An isoleucine in a loop lay at the center of this site, offering a binder both a hydrophobic side chain and a backbone to hydrogen-bond with. It belonged to our target, the large ribosomal subunit protein uL23 from Bacilli, and the binder was a nanobody. Every structure and every effect on binding here was computed, and none was tested by experiment.

The target sequence was: MDARDIILRPVITEQTMGDLDDKRYTFEVDVRATKPQIKRAVEEIFDVQVEKINTANVRGKLKRQGRFVGYTKKSKKAIVKLSAASKDIQLFNEN

The starting nanobody was: QVQLQESGGGLVQAGGSLRLSCAASGNSNDLYLLGWYRQAPGKEREFVAAISYDGITKYADSVKGRFTISRDNAKNTVYLQMNSLKPEDTAVYYCASGFRGYWGQGTQVTVSS

Structure prediction before any mutation:
Amino acid sequence: MDARDIILRPVITEQTMGDLDDKRYTFEVDVRATKPQIKRAVEEIFDVQVEKINTANVRGKLKRQGRFVGYTKKSKKAIVKLSAASKDIQLFNEN
Amino acid sequence: QVQLQESGGGLVQAGGSLRLSCAASGNSNDLYLLGWYRQAPGKEREFVAAISYDGITKYADSVKGRFTISRDNAKNTVYLQMNSLKPEDTAVYYCASGFRGYWGQGTQVTVSS
């Protein structure tokens, strides 16, 4: 699985921007991705050193639209802590 | 598949203002972080501004205080309000989904002295 298929998008909110001071970055990732896969993908894409990864699975929610009922998509988030020696990830200034 | 279409470029006098628009379509993950880059003749493409779906912005130092990026999530449209334009702002401006490397075709902005 290609690194860009694992790391789907950054999560950039006021809350997650506050985490950057502590070298913590949040991404939406493929629901099938394991922590080792996420670590390798982040290090490859951004040329950084990852110290720790926490993941959280977000369950699909039951939704109704008229007479139809279905579940929203499952998602997975990864909170990536970079080592102190690592350079920062530039979430906005990417080629 | 991502499609990005810029509009609003043109010729303007130094000190003037111009507003660029970018109509975007595609997968929501690919449209989460949108922005503007520019390329002047003979120079490398440079970052101008970006905005997340949640409204968090970042600007290049060279445009801070003069340019304002915004988005209308209902229309999937991103805007760049450019004030106090200088001749060195002359470039082709590209709308971009920079995380995934998708780019529009660009719109020319020319600032005359």
């Amino acid at each position: 699985m290609d690194a860009r298929d694992i790391i789907l998008r950054p999560v950039i909110t006021e809350q997650t921007m506050g985490d950057l001071d502590d070298k913590r970055y949040t991404f939406e990732v493929d629901v099938r991705a394991t922590k080792p896969q996420i670590k390798r993908a982040v290090e490859e894409i951004f040329d950084v050193q990852v110290e720790k990864i926490n993941t959280a699975n977000v369950r699909g929610k039951l939704k109704r639209q008229g007479r139809f009922v279905g579940y929203t998509k499952k998602s997975k988030k990864a909170i990536v802590k970079l080592s102190a020696a690592s350079k920062d990830i530039q979430l906005f200034n990417e080629n | 598949q991502v499609q990005l279409q810029e509009s609003g470029g043109g010729l303007v006098q130094a000190g003037g203002s111009l507003r660029l628009s970018c109509a975007a379509s595609g997968n929501s993950n690919d449209l989460y972080l949108l922005g503007w880059y520019r390329q002047a003749p003979g120079k490398e493409r440079e970052f101008v501004a970006a905005i997340s779906y949640d409204g968090i912005t970042k600007y290049a130092d060279s445009v801070k205080g003069r340019f304002t990026i915004s988005r209308d999530n209902a229309k999937n449209t991103v805007y760049l309000q450019m004030n106090s334009l200088k001749p060195e702002d002359t470039a082709v401006y590209y709308c971009a989904s920079g995380f995934r490397g998708y780019w529009g075709q660009g719109t020319q902005v020319t600032v005359s002295s």

Numbering ran sequentially along each chain, without an antibody scheme. That isoleucine was the target's I12, approached by the nanobody's CDR1 and CDR2. Nearby, CDR3 met the target around R4 and P10, while CDR2 and the framework reached toward its C-terminal F92. Each candidate carried one nanobody mutation and was compared with the running best, initially the starting design.

We began in CDR3 with F99→R, which was predicted to impair binding severely. The phenylalanine had rested against the target's I7, L8, R9, P10 and F46, with its backbone hydrogen-bonded to R4. With arginine, no reliable complex emerged. A positive charge was probably a poor substitute for a ring on this largely hydrophobic patch flanked by arginines.

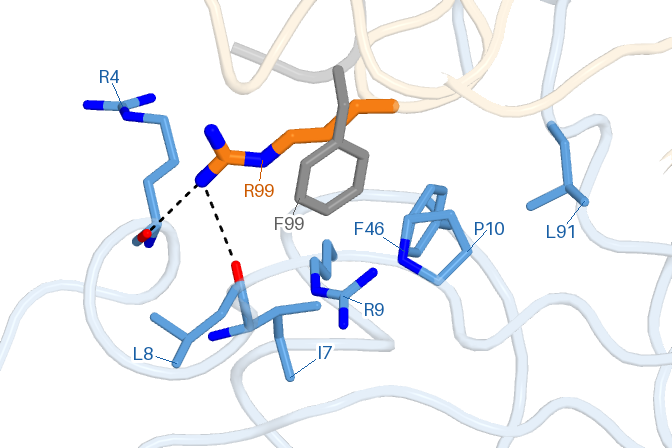
F99→R is shown with target residues including I7, P10 and F46, with the old side chain gray, the new one orange and the target blue. These views use one predicted model apiece and draw its polar contacts as dashes; the text goes by what most predictions agree on, which may be fewer bonds.

N29→S, in CDR1, made a far poorer predicted binder. The asparagine had touched the target's L8 and R9 and hydrogen-bonded to R9, whereas the serine candidate had no dependable pose. Serine can also form hydrogen bonds, but it may have been too short to make this one.

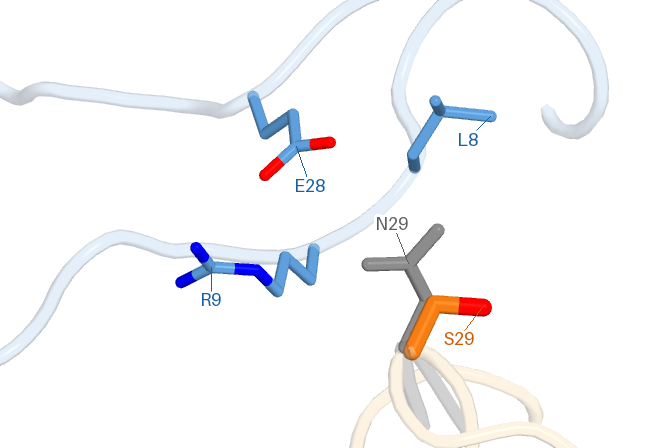
N29→S is laid onto the earlier design's pose, beside target L8, R9 and E28.

With Y32→K, also in CDR1, predicted affinity decreased sharply. The tyrosine had lain along the target from R9 to I12 and hydrogen-bonded to the I12 backbone. The lysine version could not be placed with confidence, plausibly because it gave up the flat ring and brought a like charge toward R9.

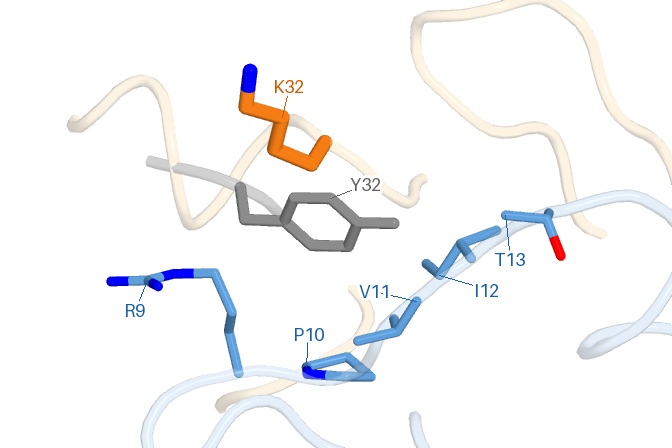
Y32→K is shown against the target stretch from R9 to T13.

In CDR2, S52→T left predicted binding much weaker. Threonine still touched the target's I12 but lost serine's hydrogen bond to that residue's backbone. Elsewhere, the nanobody's D54 parted from T13, and its I56 from E14 and M17. The hydroxyl was still there, so the added methyl group seemed enough to disturb the loop's close fit.

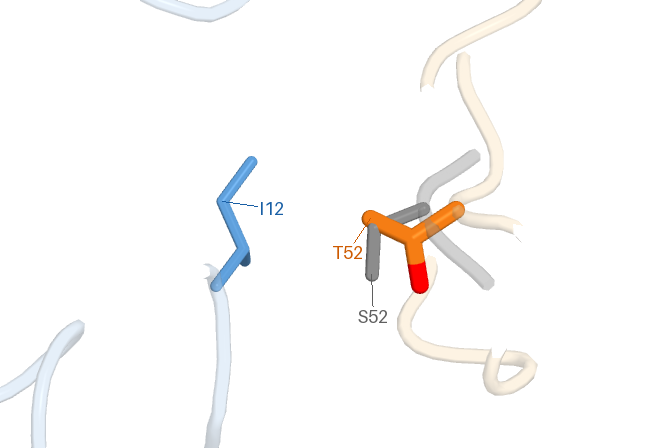
S52→T is shown next to target I12.

The next candidate, S52→F, was a much poorer predicted binder. Where serine had bonded to the target's I12 backbone, phenylalanine offered a bulky ring and no hydroxyl, and no convincing pose was found. Although I12 is hydrophobic, there was apparently little room to exploit that from here.

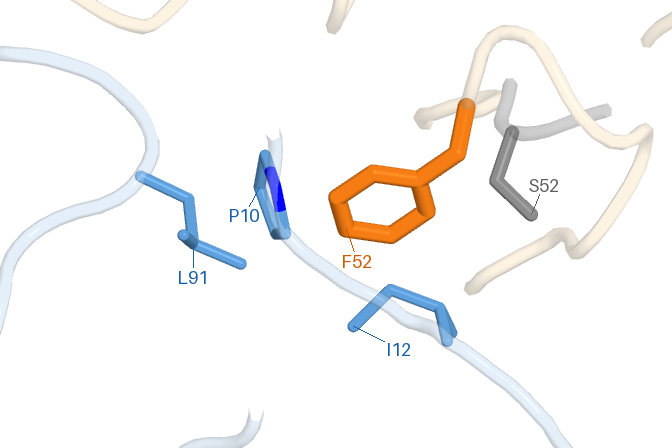
S52→F is shown with target P10, I12 and L91.

Predicted affinity also fell steeply for S52→R, and the complex became uncertain. Arginine has hydrogen-bond donors to spare, but they sit at the end of a long chain, probably too far out to reproduce serine's short link to the target's I12.

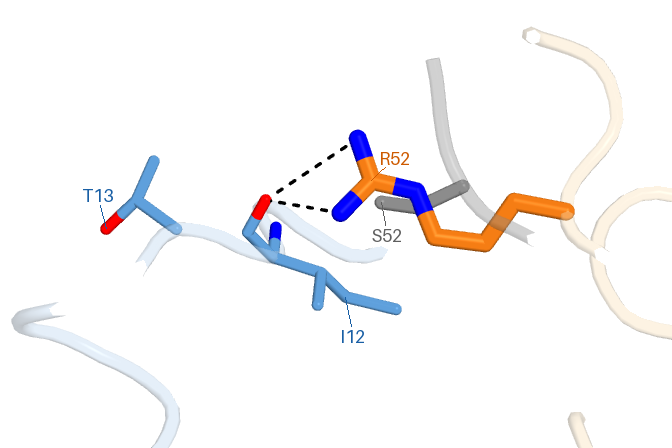
S52→R is shown near target I12 and T13.

Further along CDR2, D54→L was predicted to impair binding heavily. The aspartate had simply rested against the target's T13, yet leucine left no trustworthy pose. That modest contact did not explain so large an effect, though aspartate may have helped shape the nanobody's own turn.

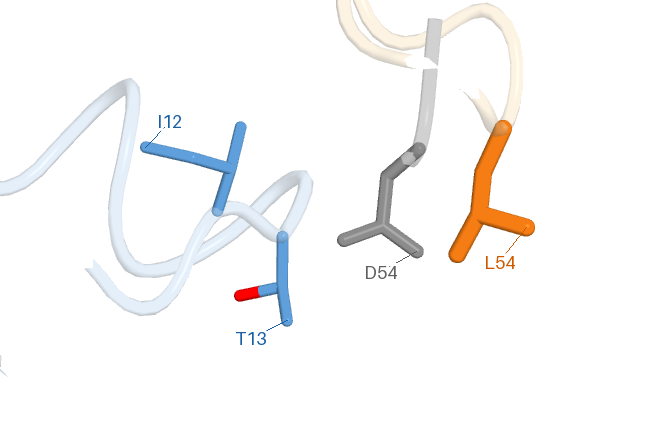
D54→L is shown alongside target I12 and T13.

Back in CDR3, G98→E gave weaker predicted binding. The glycine had made no consistent contact, and glutamate only grazed the target's F92 and N93. A long, charged side chain had seemingly been added without finding a partner to make it worthwhile.

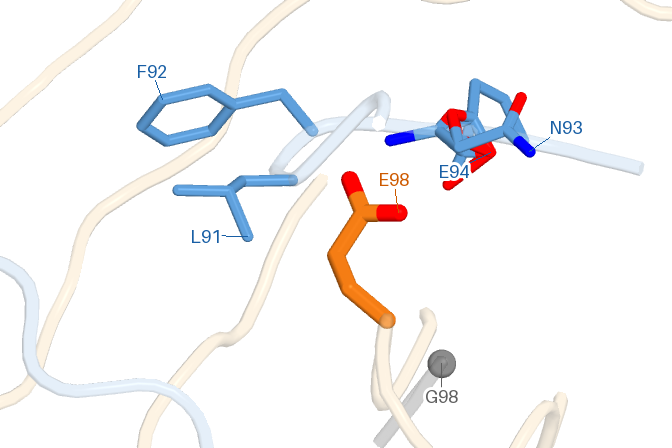
G98→E is shown with the target segment from L91 to E94.

Y32→N produced a far poorer predicted binder. Tyrosine's contacts from R9 to I12 on the target gave way to an unresolved pose. Asparagine is neutral, so charge could not be the whole story at this position. It probably lacked the surface and reach of the ring.

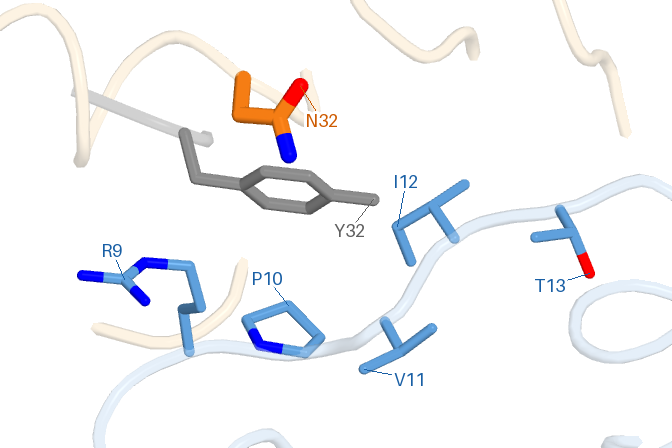
Y32→N is shown facing target residues R9 through T13.

For Y32→R, predicted binding was again much weaker, with no credible arrangement of the two chains. Arginine has length and a flat end group, but it is flexible and positive, which likely suited it poorly to tyrosine's place beside the target's R9 and I12.

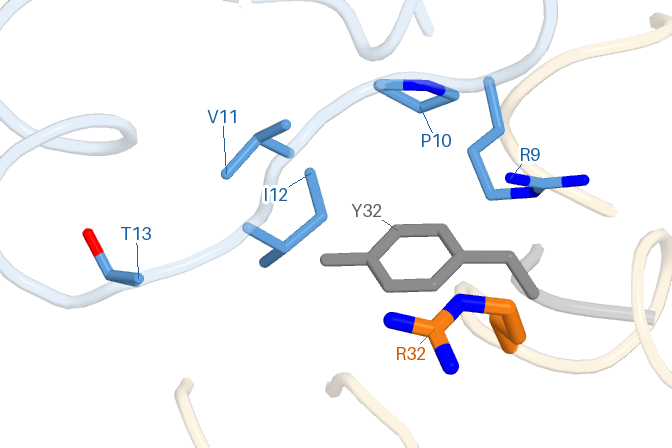
Y32→R is shown beside target R9, P10, V11, I12 and T13.

A50→D, at the start of CDR2, caused a large decrease in predicted affinity. Alanine's methyl group had sat against the target's F92, and with aspartate no pose held up. Pressing a larger, charged group against that ring would presumably cost it water and return little.

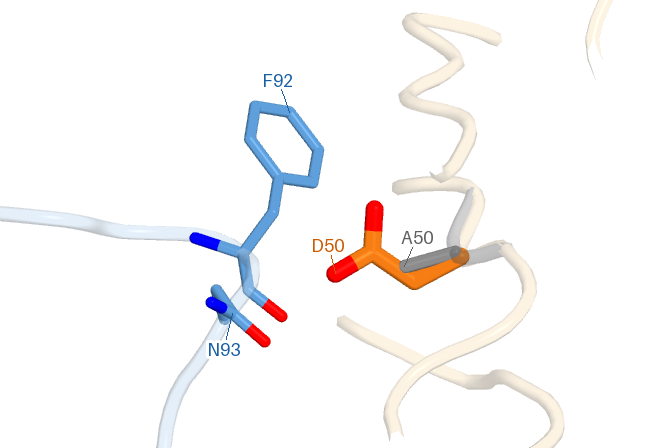
A50→D is overlaid on the earlier design's pose, near target F92 and N93.

Elsewhere in CDR2, I56→N was predicted to impair binding greatly. The isoleucine had spanned the target's I12, T13, E14 and M17, while the asparagine candidate could not be positioned reliably. A compact side chain with its polar group close to the backbone may have been unable to cover that surface.

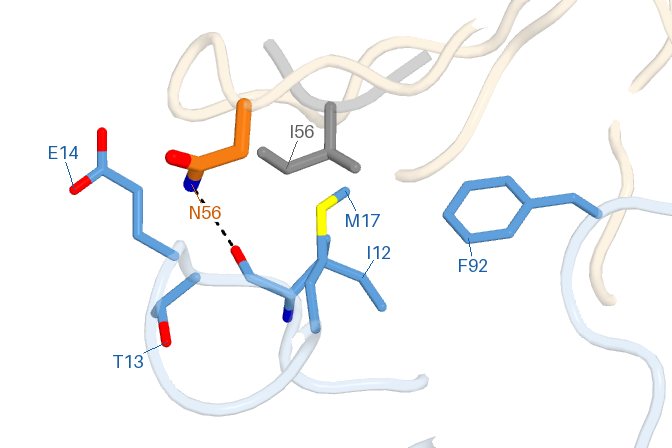
I56→N is shown with target residues including I12, T13, E14 and M17.

A50→V yielded a poorer predicted binder. Valine kept alanine's contact with the target's F92, and the nanobody's F99 picked up the target's F27. However, F99 lost I7, S52 lost its hydrogen bond to I12, and D54 left T13. Hydrophobic character suited this spot, it seemed, but the extra bulk shifted the surrounding interface.

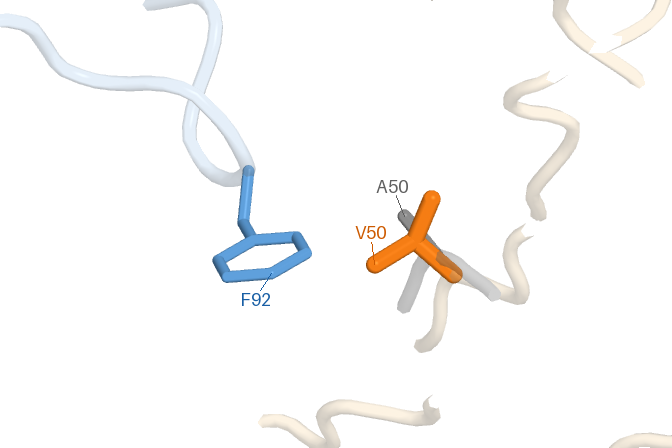
A50→V is shown against target F92.

With G98→S, predicted affinity increased. Where glycine had offered no lasting contact, serine touched the target's N93 and hydrogen-bonded to it. The nanobody's R100 also gained a hydrogen bond to the backbone of the target's I7. A small, neutral hydroxyl apparently fitted where glutamate had not. This candidate became the running best, and S98 was carried forward.

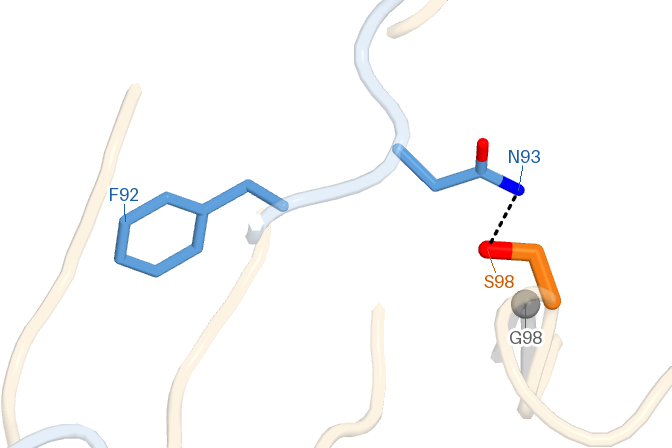
G98→S is shown beside target F92 and N93.

On that background, L33→F in CDR1 made predicted binding far weaker. Leucine had bridged the target's I12 and F92, and the phenylalanine candidate lacked a reliable pose. Both side chains are hydrophobic, which suggested that the larger, rigid ring was the wrong shape for the space.

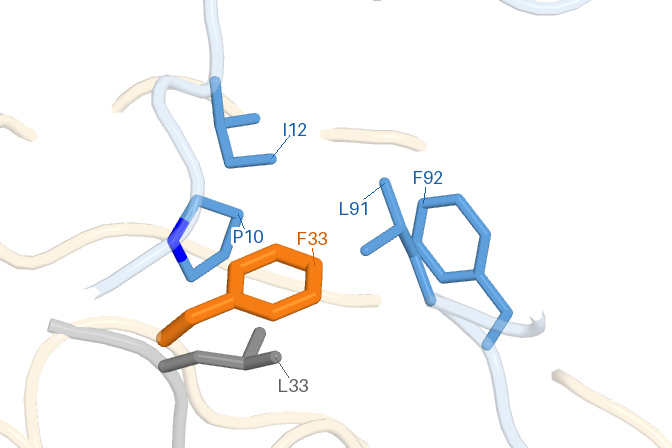
L33→F is shown among target P10, I12, L91 and F92.

Y32→H was predicted to impair binding. In the running best, tyrosine touched the target's R9, V11 and I12 and bonded to the I12 backbone. Histidine retained only R9, to which it formed a hydrogen bond. The smaller ring apparently could not reach I12, though its new bond may have limited the damage.

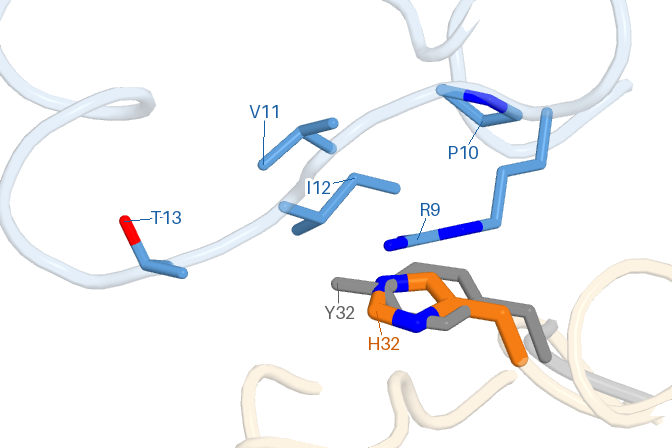
Y32→H is shown along the target segment R9 to T13.

S52→D gave a much poorer predicted binder. Serine's hydrogen bond to the target's I12 backbone was replaced by no dependable pose at all. Aspartate is fairly short, but it is bigger than serine, charged and normally unable to donate a hydrogen bond. Like the other replacements here, it pointed to a need for a very small hydroxyl-bearing side chain.

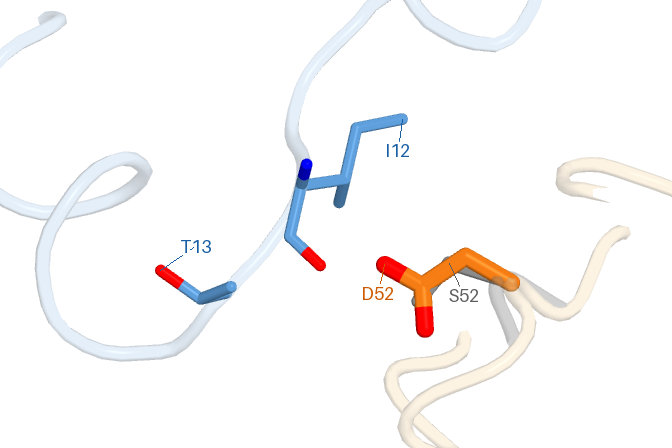
S52→D is placed on the earlier design's pose, next to target I12 and T13.

Predicted affinity decreased greatly with Y32→F. The ring still met the target's R9 and I12, but the V11 contact and the I12 hydrogen bond were gone. The nanobody's framework Y37 gained a bond to the F92 backbone, while D54 lost T13, S98 lost its bond to N93, and R100 lost its bond to R4. Since only a hydroxyl had been removed, that group probably helped hold the wider interface in register.

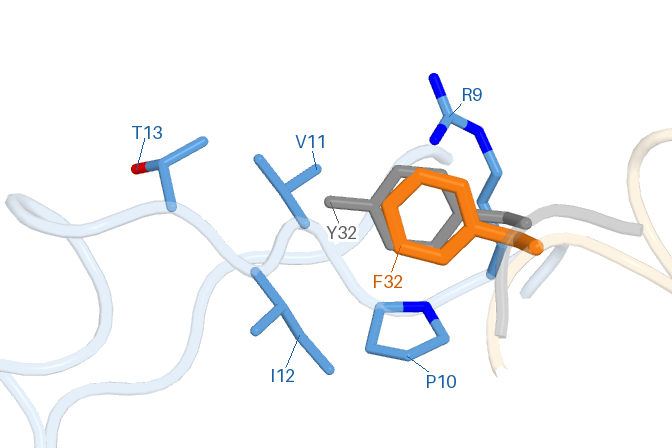
Y32→F is shown with target residues R9 through T13.

I56→E was predicted to improve binding. Glutamate preserved isoleucine's contacts with the target's I12, T13, E14 and M17, and added a hydrogen bond to the E14 backbone. Putting one glutamate near another might seem unpromising, but a backbone amide can welcome a carboxylate. Its extra methylene relative to asparagine plausibly let it both cover the surface and reach that partner. This candidate became the running best.

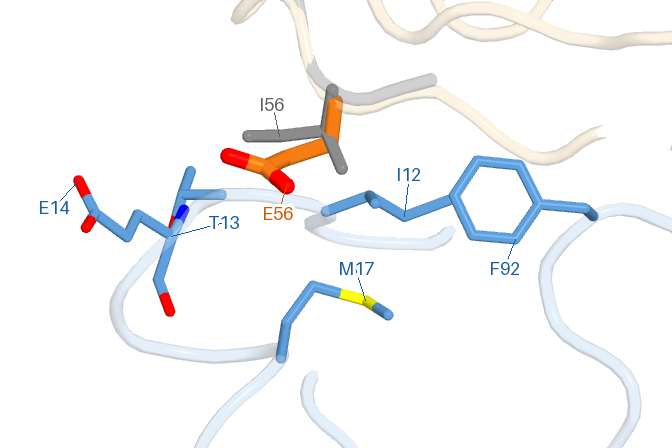
I56→E is shown with target residues including I12, T13, E14 and M17.

The best design overall therefore combined G98→S and I56→E. It was a better predicted binder than the starting nanobody, with a confidently modeled interface that also included a salt bridge from its K58 to the target's E94.

Its sequence was: QVQLQESGGGLVQAGGSLRLSCAASGNSNDLYLLGWYRQAPGKEREFVAAISYDGETKYADSVKGRFTISRDNAKNTVYLQMNSLKPEDTAVYYCASSFRGYWGQGTQVTVSS

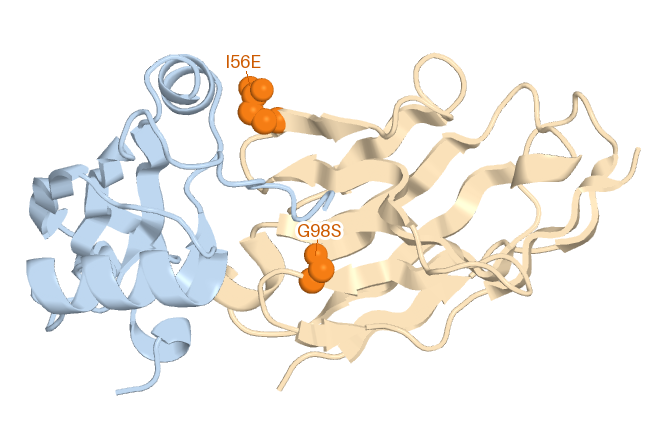
The whole final complex is shown with the target pale blue, the nanobody pale orange, and the changed side chains E56 and S98 as orange spheres.

So what did this target want from a binder? The predictions favored hydrogen bonds to the backbone around its I12, made by side chains of the right length: tyrosine at nanobody position 32, with both ring and hydroxyl, serine at 52, and glutamate at 56 reaching E14. For the hydrophobic surfaces, they favored phenylalanine at 99 against the target's P10 and F46, leucine at 33 between I12 and F92, and a small alanine at 50 against F92. Around the edges, they preferred asparagine at 29 for the target's R9, aspartate at 54 beside T13, and serine at 98 for N93.

They argued against extra bulk at nanobody positions 33, 50 and 52, positive charge at 32 and 99, and acidic side chains at 50, 52 and 98. Serine at 29, leucine at 54 and asparagine at 56 were also disfavored. Even conservative mutations could be costly in these models, and the predicted gains came from adding a hydrogen bond while leaving the central contacts in place.